# Fitting a nanobody to an alpha/beta hydrolase

The surface this nanobody covers is a patchwork of loops, strands and helices on an alpha/beta hydrolase from Paenibacillus. It offers hydrophobic side chains, a few charges and exposed stretches of backbone.

The target sequence, which may be one domain of the protein: MVSMSSRMVEIADFPSVNLGNTRSLYVYLPPSYHVNTEKRYAVLYMHDGQHVFSADVTGESWEMHETADRLVSEGRMEEIIIVGIATVPHQRLNEYFHDNPRMHEVTDPPFAGEQYEAFIIEEVMPYMNATFRTLQGPEHTAMMGSSAGGIVTYNIGFRRPEIFGSPFS

The starting nanobody: QVQLVESGGGLVQAGDSLRLSCAASGRTSTLRVMGWFRQAPGKERERVASILLVIGLRDYADSVKGRFTISRDNAKRTLYLQMNTLKPEDTAVYYCAARDASGKIYWGQGTQVTVSS

This is the structural model for those sequences.
């Protein structure tokens, strides 16, 4: 019997030309990935990746790999690749907000949301598509986040529907 | 503009099954989430099931878990609701809904499901 288990991969010190910094990417590979070598997978990009795949001291973290395994086993989610994009210390809010007049009322510049968007689209996604068996195109690519991560998700999704879209084409 | 057209409703006996369909047309490439809602007479419209279209993440109201299954056929731009072990309490008008990238919500006209005891 061939064992089917998911795997977690950390890509440490992933560089960014658009942002001038480095960060970890955390990759969840679904149970069939290493068994069904011809299958390709839709991809979910998640913000705050450092918290998605690890427990904090209380054990109450997201544990996305365990949640993904459970949802797949229950038939509530398809097998997908999940990419957690870690934050860089002290840069989260600036990277998660696009520049606009209303943000100057909330926090001081610089706002790097456009550069963070470019980092994902021009640097992270091409690396993932070259390295792993992904399905490409807007019909296979999603983004998710919470709080400020939800704001950047909404802004990028609205601005780039040709990247993050719908399987109805 | 997106248009949603439901079909498959009708009158059935308790314990029977029905499958609802929702055909989407228009600018469907912008749709992110779809779902089924229902409204019984004198009650507020309630969510029955939803699906995030790209990753297939499904969620169900507690009252239908284990009995109803949401699915879609991407090539046909069609959403389905398989309703098994129907109960009189499932009697309602069922609406298909979709949400696009801008947050706009589109509604179908609804299809009546009546479950007699």
């Amino acid at each position: 019997m061939v064992s089917m288990s998911s795997r977690m991969v950390e890509i440490a010190d992933f560089p960014s030309v658009n942002l001038g910094n480095t960060r970890s990417l955390y990759v969840y590979l679904p149970p069939s990935y290493h068994v069904n070598t011809e299958k390709r997978y839709a991809v979910l990009y998640m913000h705050d990746g450092q918290h998605v795949f690890s427990a904090d001291v209380t054990g109450e973290s997201w544990e996305m790999h365990e949640t993904a395994d459970r949802l797949v086993s229950e038939g509530r989610m398809e097998e997908i690749i999940i990419v957690g994009i870690a934050t860089v210390p002290h840069q989260r809010l600036n990277e998660y907000f696009h520049d606009n007049p209303r943000m100057h009322e909330v926090t001081d510049p610089p706002f790097a949301g456009e550069q963070y968007e470019a980092f994902i689209i021009e640097e992270v996604m091409p690396y993932m598509n070259a390295t792993f068996r992904t399905l490409q195109g807007p019909e296979h690519t999603a983004m998710m986040g919470s709080s400020a991560g939800g704001i950047v998700t909404y802004n990028i999704g609205f601005r780039r529907p040709e990247i993050f879209g719908s399987p109805f084409s | 503009q997106v248009q949603l057209v439901e079909s498959g409703g009708g009158l059935v006996q308790a314990g029977d099954s029905l499958r609802l369909s929702c055909a989407a047309s228009g600018r469907t490439s912008t749709l992110r989430v779809m779902g089924w809602f229902r409204q019984a007479p004198g009650k507020e419209r309630e969510r029955v099931a939803s699906i995030l279209l790209v990753i297939g993440l499904r969620d169900y109201a507690d009252s239908v878990k284990g009995r109803f299954t949401i699915s879609r056929d991407n090539a046909k731009r069609t959403l389905y609701l398989q309703m098994n072990t129907l109960k009189p309490e499932d009697t309602a008008v069922y609406y298909c809904a979709a949400r696009d990238a801008s947050g706009k919500i589109y509604w179908g006209q609804g299809t009546q499901v009546t479950v007699s005891s």

Residues are numbered sequentially along each chain, without an antibody numbering scheme. At the start, the binder's CDR1 loop lies against target Ser166 and Phe168, its CDR2 loop reaches from target Arg76 and Met77 to Ala142 and Pro167, and its CDR3 loop meets target Phe158.

Every structure and every verdict on binding here comes from computation, with nothing measured. Each variant is built from, and compared with, the best design so far, called the template.

## 1. Leu57→Gly and Ala101→Gln

Q: What happens when Leu57→Gly in CDR2 is paired with Ala101→Gln in CDR3?

A: The modelled interaction gets much weaker, and the starting design remains the template. There, Leu57 rests against target Met77, while Ala101 only grazes target Tyr154, Gly157 and Phe158. The variant cannot be placed reliably on the target, and this pair alone cannot show which substitution is responsible.

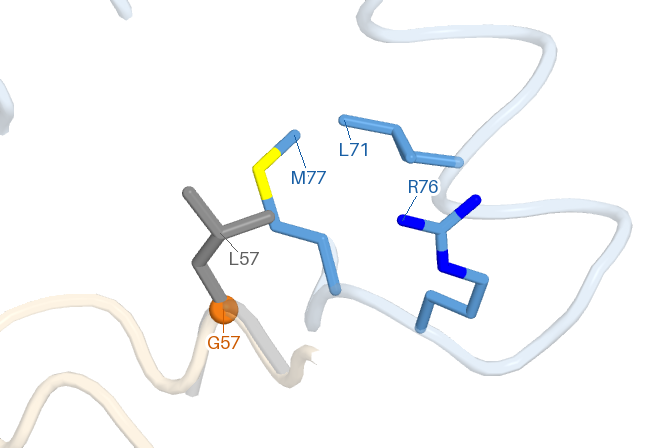
Leu57→Gly laid onto the starting pose, with the old side chain gray, the new residue orange, and target Leu71, Arg76 and Met77 blue. These views use one predicted model apiece and draw its polar contacts as dashes; some don't hold up in repeat predictions, and the text doesn't count them.

## 2. Leu52→Phe and Arg58→Gln

Q: How does CDR2 respond to Leu52→Phe together with Arg58→Gln?

A: The modelled interface improves, and both substitutions enter the template. Phe52 settles against target Met144, which leucine hardly reached. Gln58 keeps the backbone pairing with target Arg76 and adds hydrogen bonds to that residue and to the backbone of target Gly75. Fuller hydrophobic packing may help, as may removing a positive charge beside an arginine, but their shares cannot be separated here.

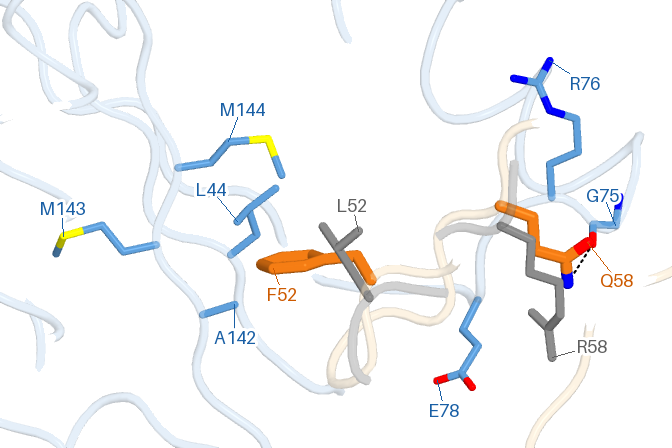
Leu52→Phe and Arg58→Gln with target Gly75, Arg76, Ala142 and Met144.

## 3. Ser102→Gly

Q: What does Ser102→Gly do in CDR3?

A: The score is about the same, so the template keeps serine. Glycine loses the contact with target Phe158 but preserves the hydrogen bond from its backbone to target Tyr154. The serine side chain seems to contribute little.

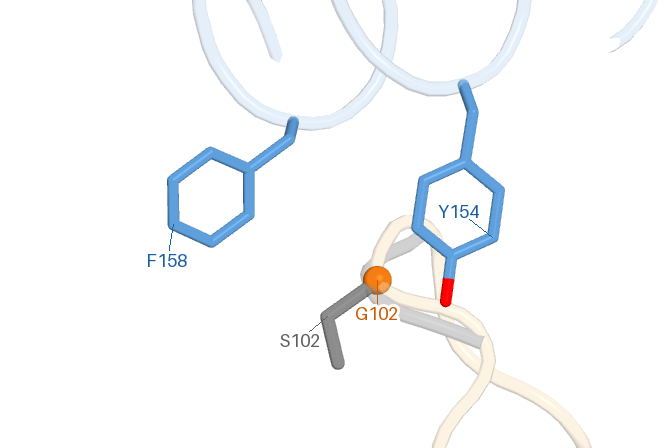
Ser102→Gly beside target Tyr154 and Phe158.

## 4. Leu57→Phe and Ser102→Arg

Q: What follows from two larger side chains, Leu57→Phe and Ser102→Arg?

A: This variant is expected to be a far weaker binder and is dropped. In the template, Leu57 nestles against target Leu71 and Met77, and Ser102 meets target Tyr154 and Phe158. No dependable binding arrangement emerges for the variant, so crowding at either site is only a guess.

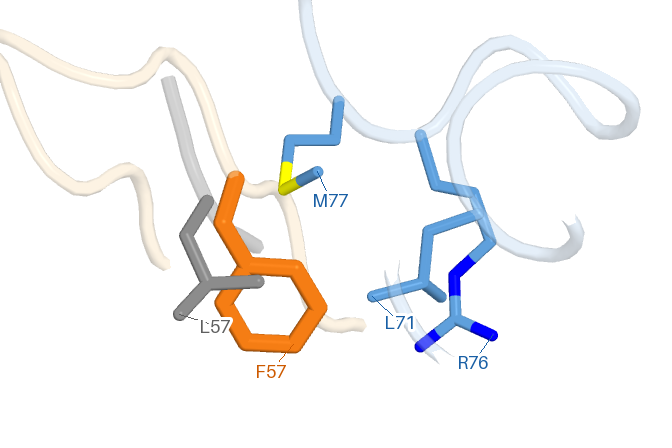
Leu57→Phe near target Leu71, Arg76 and Met77.

## 5. Thr28→Asp

Q: How does a negative charge in CDR1, Thr28→Asp, fare?

A: It is inferior by the score, and threonine stays. Both residues lie against target Phe168, and binder Ala24 even regains a contact with that ring. The contacts do not explain the decline, though a carboxylate may be a poor neighbour for an aromatic face.

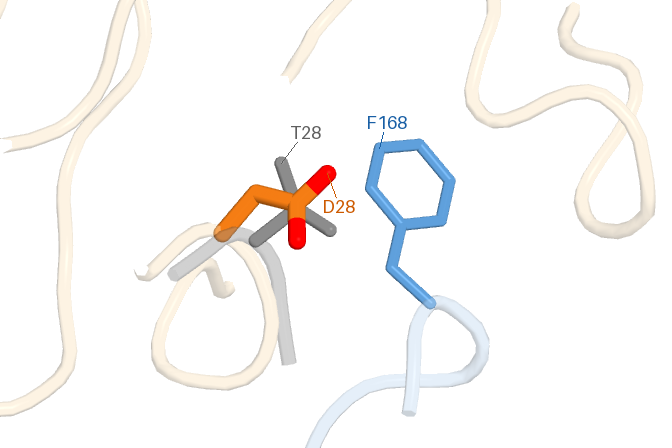
Thr28→Asp beside target Phe168.

## 6. Phe52→Met

Q: What if Phe52→Met trades the CDR2 ring for a flexible chain?

A: The modelled interaction holds steady, and the template retains phenylalanine. Methionine leans on target Met144 as the ring does, suggesting that hydrophobic reach matters more here than aromaticity.

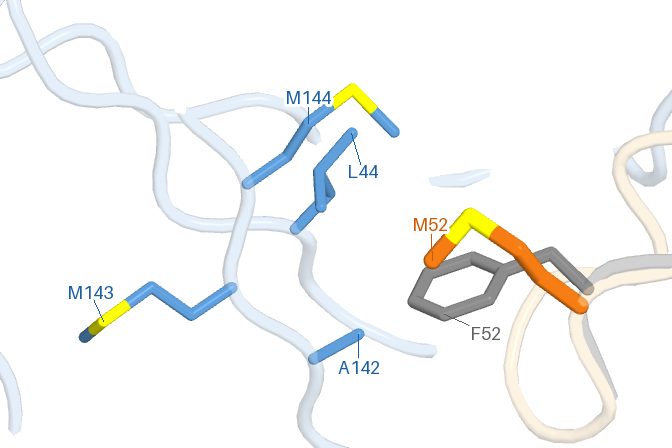
Phe52→Met with target Leu44, Ala142, Met143 and Met144.

## 7. Leu57→Ala

Q: What is the effect of Leu57→Ala on its own?

A: The modelled interface deteriorates sharply, so leucine remains. Its side chain spans target Leu71 and Met77, whereas the alanine variant finds no convincing position on the target. A methyl group is probably too short to cover this hydrophobic patch, which suggests that glycine could account for the result of variant 1.

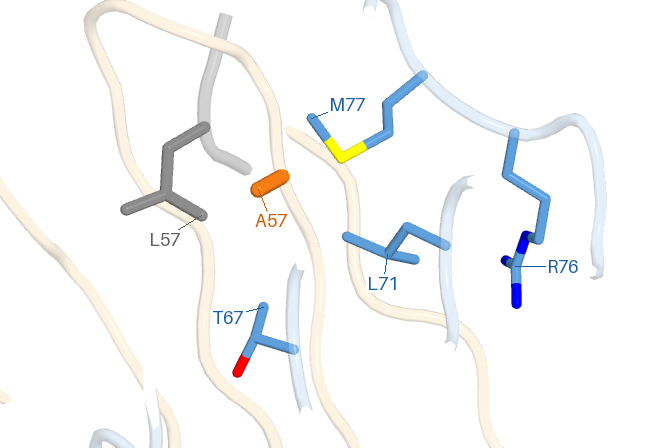
Leu57→Ala among target Thr67, Leu71, Arg76 and Met77.

## 8. Arg99→Glu

Q: What comes of reversing a charge in CDR3 with Arg99→Glu?

A: The variant is expected to be a stronger binder and becomes the template. Neither residue makes a consistent contact with the target, so direct contacts offer no explanation. A change in electrostatics or in the loop's preferred shape is possible.

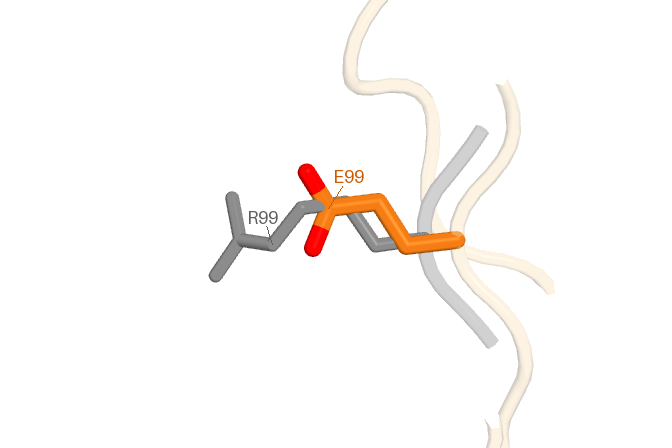
Arg99→Glu, with no target residue near enough to draw.

## 9. Leu57→Phe

Q: How does Leu57→Phe behave as a single substitution?

A: The modelled interaction gets weaker, and the template stands. Leucine touches target Met77 in this template, and the ring reaches both Met77 and Leu71. Wider contact evidently need not mean a better fit, and a flat, rigid ring may match this patch less well.

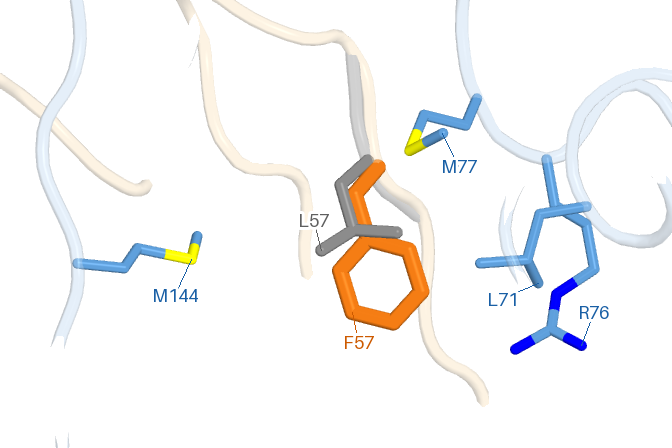
Leu57→Phe with target Leu71, Arg76, Met77 and Met144.

## 10. Leu53→Phe

Q: What about the same exchange elsewhere in CDR2, Leu53→Phe?

A: It is far inferior by the score and is set aside. The ring keeps leucine's contacts with target Pro167 and Phe168 and adds Ser166. However, binder Phe52 loses target Met144, binder Val54 loses target Glu139, and binder Gln58 loses its hydrogen bond to target Gly75. The added bulk seems to displace the rest of the loop.

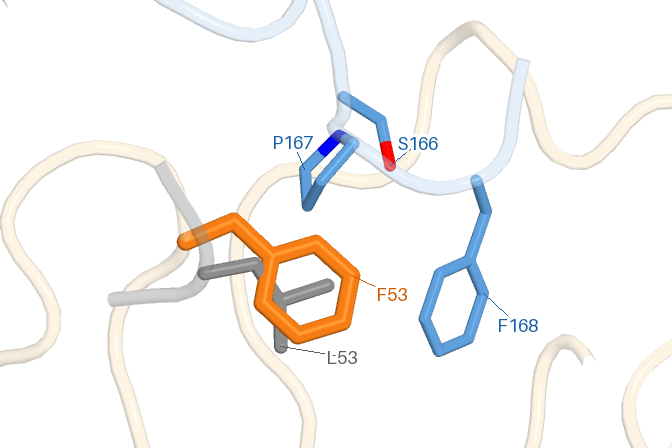
Leu53→Phe beside target Ser166, Pro167 and Phe168.

## 11. Arg32→Leu and Ser102→Phe

Q: What happens when Arg32→Leu in CDR1 and Ser102→Phe in CDR3 make two polar sites hydrophobic?

A: A much weaker binder is expected, and neither substitution is kept. In the template, Arg32 just brushes target Gly165, while Ser102 engages target Tyr154 and Phe158. The variant's placement is too uncertain to reveal new contacts or assign blame.

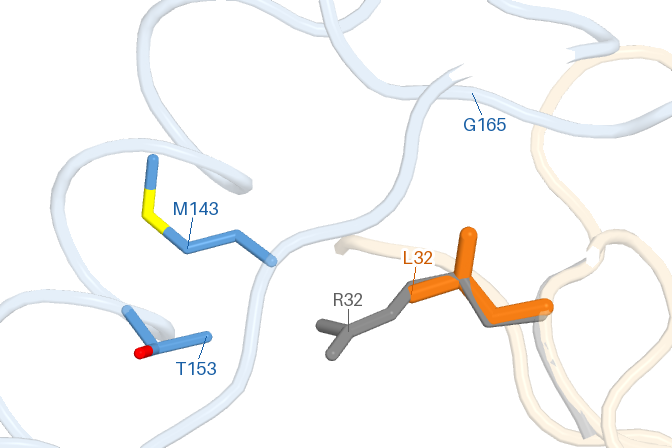
Arg32→Leu near target Met143, Thr153 and Gly165.

## 12. Arg32→Leu

Q: What does Arg32→Leu do alone?

A: The modelled interface deteriorates greatly, and arginine stays. Both side chains make only glancing contact with target Gly165, which leaves the loss unexplained. Arginine's hydrogen bond to the backbone of target Phe164 in the starting design hints that a long, polar donor suits this spot.

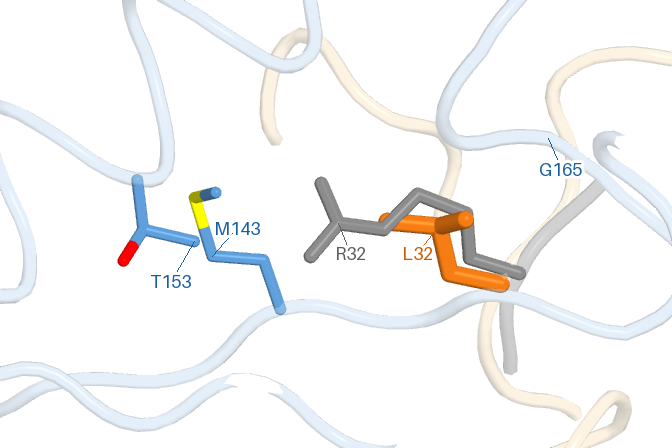
Arg32→Leu with target Met143, Thr153 and Gly165.

## 13. Asp59→Ser

Q: How does removing a CDR2 charge with Asp59→Ser turn out?

A: The variant is inferior by the score, so aspartate is retained. Either residue only skims target Arg76 in this comparison, and hydrogen bonds shift elsewhere, in CDR1 and CDR3. Since Asp59 forms a salt bridge with that arginine in the starting design, lost charge attraction is a plausible cause.

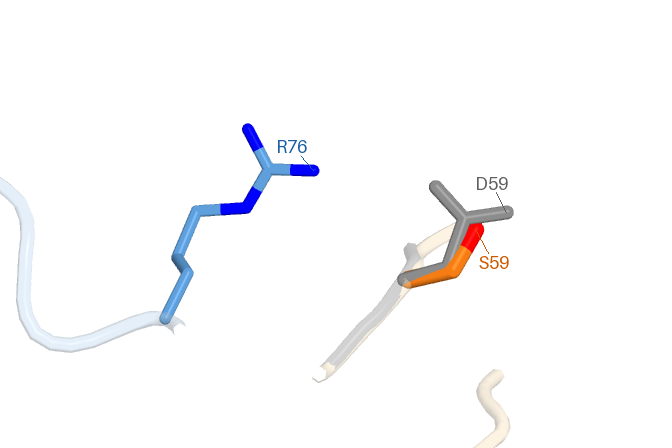
Asp59→Ser beside target Arg76.

## 14. Gln58→Lys

Q: What if Gln58→Lys returns a positive charge to this CDR2 position?

A: Predicted binding is essentially unchanged, and the template keeps glutamine. Lysine gives up the hydrogen bond to target Gly75 but still lies along target Arg76 and pairs with its backbone. That pairing, shared by arginine, glutamine and lysine, may matter more than the side chain's charge.

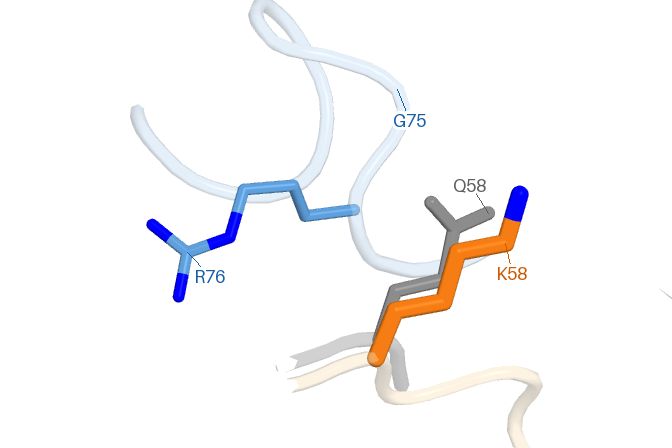
Gln58→Lys with target Gly75 and Arg76.

## 15. Phe52→Asn

Q: How does a small polar residue fare in CDR2 with Phe52→Asn?

A: The modelled interaction weakens, and phenylalanine remains. The ring covers target Ala142 and Met144, while asparagine scarcely reaches Met144. Binder Ile55 also loses touch with target Leu44. Together with the methionine result, this points to a preference for a large hydrophobic side chain.

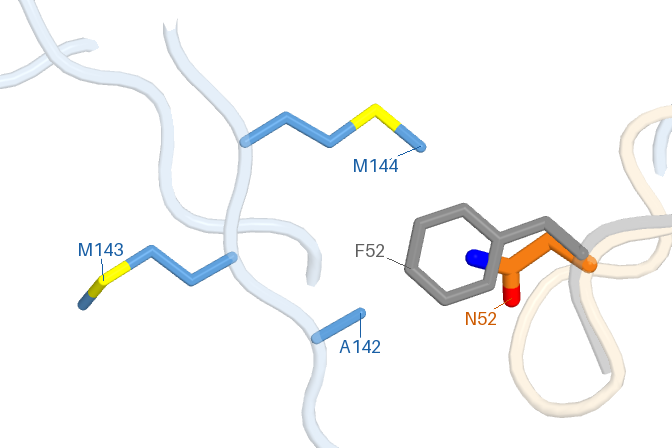
Phe52→Asn near target Ala142, Met143 and Met144.

## 16. Leu57→Ile

Q: What results from swapping one isomer for another with Leu57→Ile?

A: The variant is expected to be a far weaker binder and is not kept. Isoleucine still meets target Met77, but the backbone hydrogen bond between binder Ile55 and target Glu78 disappears. Branching closer to the main chain may distort the loop, even though size and hydrophobicity hardly change.

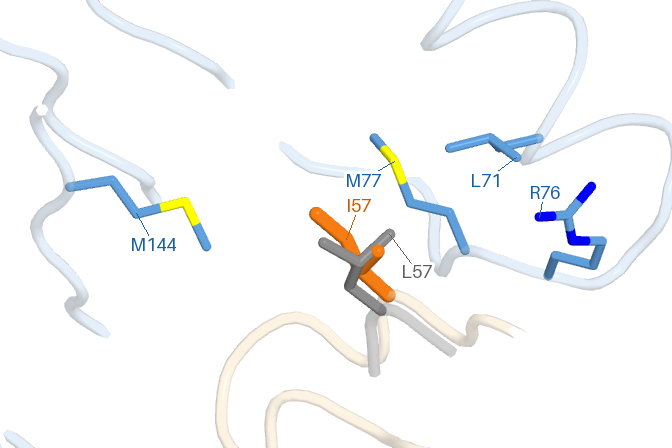
Leu57→Ile with target Leu71, Arg76, Met77 and Met144.

## 17. Val54→Pro and Ser102→Ile

Q: How do Val54→Pro in CDR2 and Ser102→Ile in CDR3 act together?

A: The modelled interface deteriorates severely, leaving the template as it is. Val54 normally lies along target Glu139 to Ala142, and Ser102 against target Tyr154 and Phe158, but the variant has no trustworthy placement. Proline could constrain the backbone, or isoleucine could crowd its neighbours; neither is tested alone.

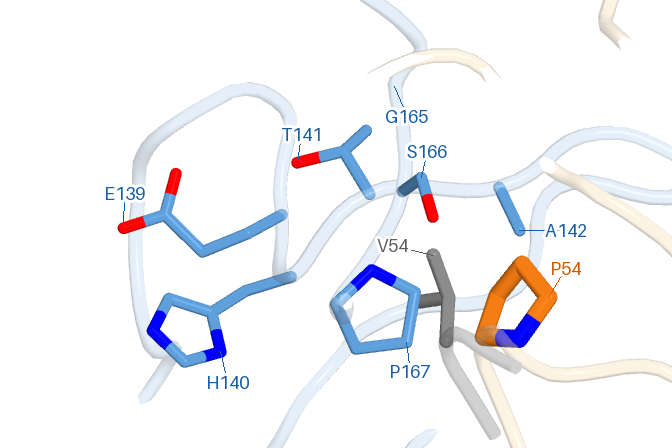
Val54→Pro with target Glu139 to Ala142 and Gly165 to Pro167.

## 18. Ala101→Gln

Q: What does Ala101→Gln in CDR3 do by itself?

A: The modelled interaction gets stronger, and the substitution is carried forward. Where alanine only grazed the surface, glutamine fits against target Gly157, Phe164 and Gly165 and hydrogen-bonds to the backbone of Gly165. Binder Arg32 gains a hydrogen bond to the backbone of target Met143, and binder Glu99 takes over from Ser102 in bonding to target Tyr154. The longer amide side chain appears to help seat the surrounding loops, a benefit that was not visible alongside Leu57→Gly.

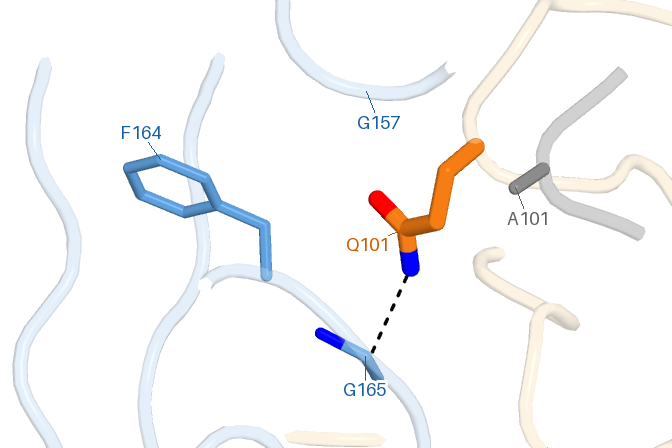
Ala101→Gln beside target Gly157, Phe164 and Gly165.

## The resulting design

Variant 18 is the best overall and is far superior to the start by the score, with a confidently predicted interface. It carries Leu52→Phe, Arg58→Gln, Arg99→Glu and Ala101→Gln.

Its sequence: QVQLVESGGGLVQAGDSLRLSCAASGRTSTLRVMGWFRQAPGKERERVASIFLVIGLQDYADSVKGRFTISRDNAKRTLYLQMNTLKPEDTAVYYCAAEDQSGKIYWGQGTQVTVSS

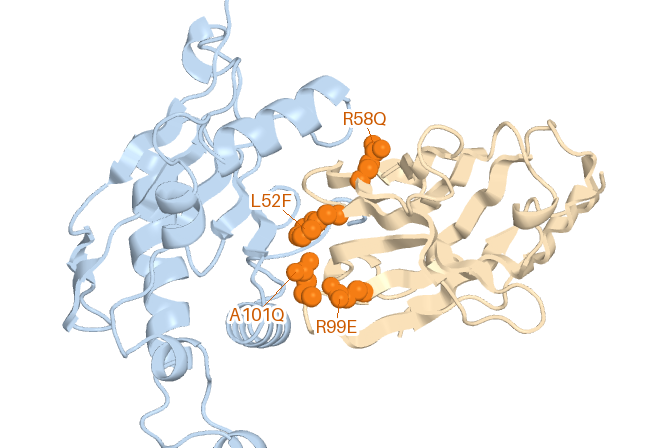
The whole final complex, with the target pale blue, the binder pale orange and the side chains that differ from the start as orange spheres.

## What this target wants from a binder

The predictions favor a closely fitted hydrophobic CDR2. Binder position 57 prefers leucine against target Leu71 and Met77, position 53 prefers leucine to phenylalanine against target Pro167 and Phe168, and position 52 suits phenylalanine or methionine over target Met144. Backbone hydrogen bonds from binder positions 55 and 58 to target Glu78 and Arg76 accompany this packing, with some freedom of side chain at 58.

Around that core, the predictions favor polar binder residues: Arg32 and Gln101 reaching exposed target backbone, Asp59 near target Arg76, and Glu99 near target Tyr154. Serine or glycine serves at binder position 102; larger residues there appear only in poorly scoring pairs, so their own effect is unknown.

The binder changes to avoid, by these predictions, are shrinking or reshaping Leu57, placing a ring at 53, putting a small polar residue at 52, replacing Arg32 with a hydrophobic residue, removing the charge at 59, and setting aspartate at 28 against target Phe168.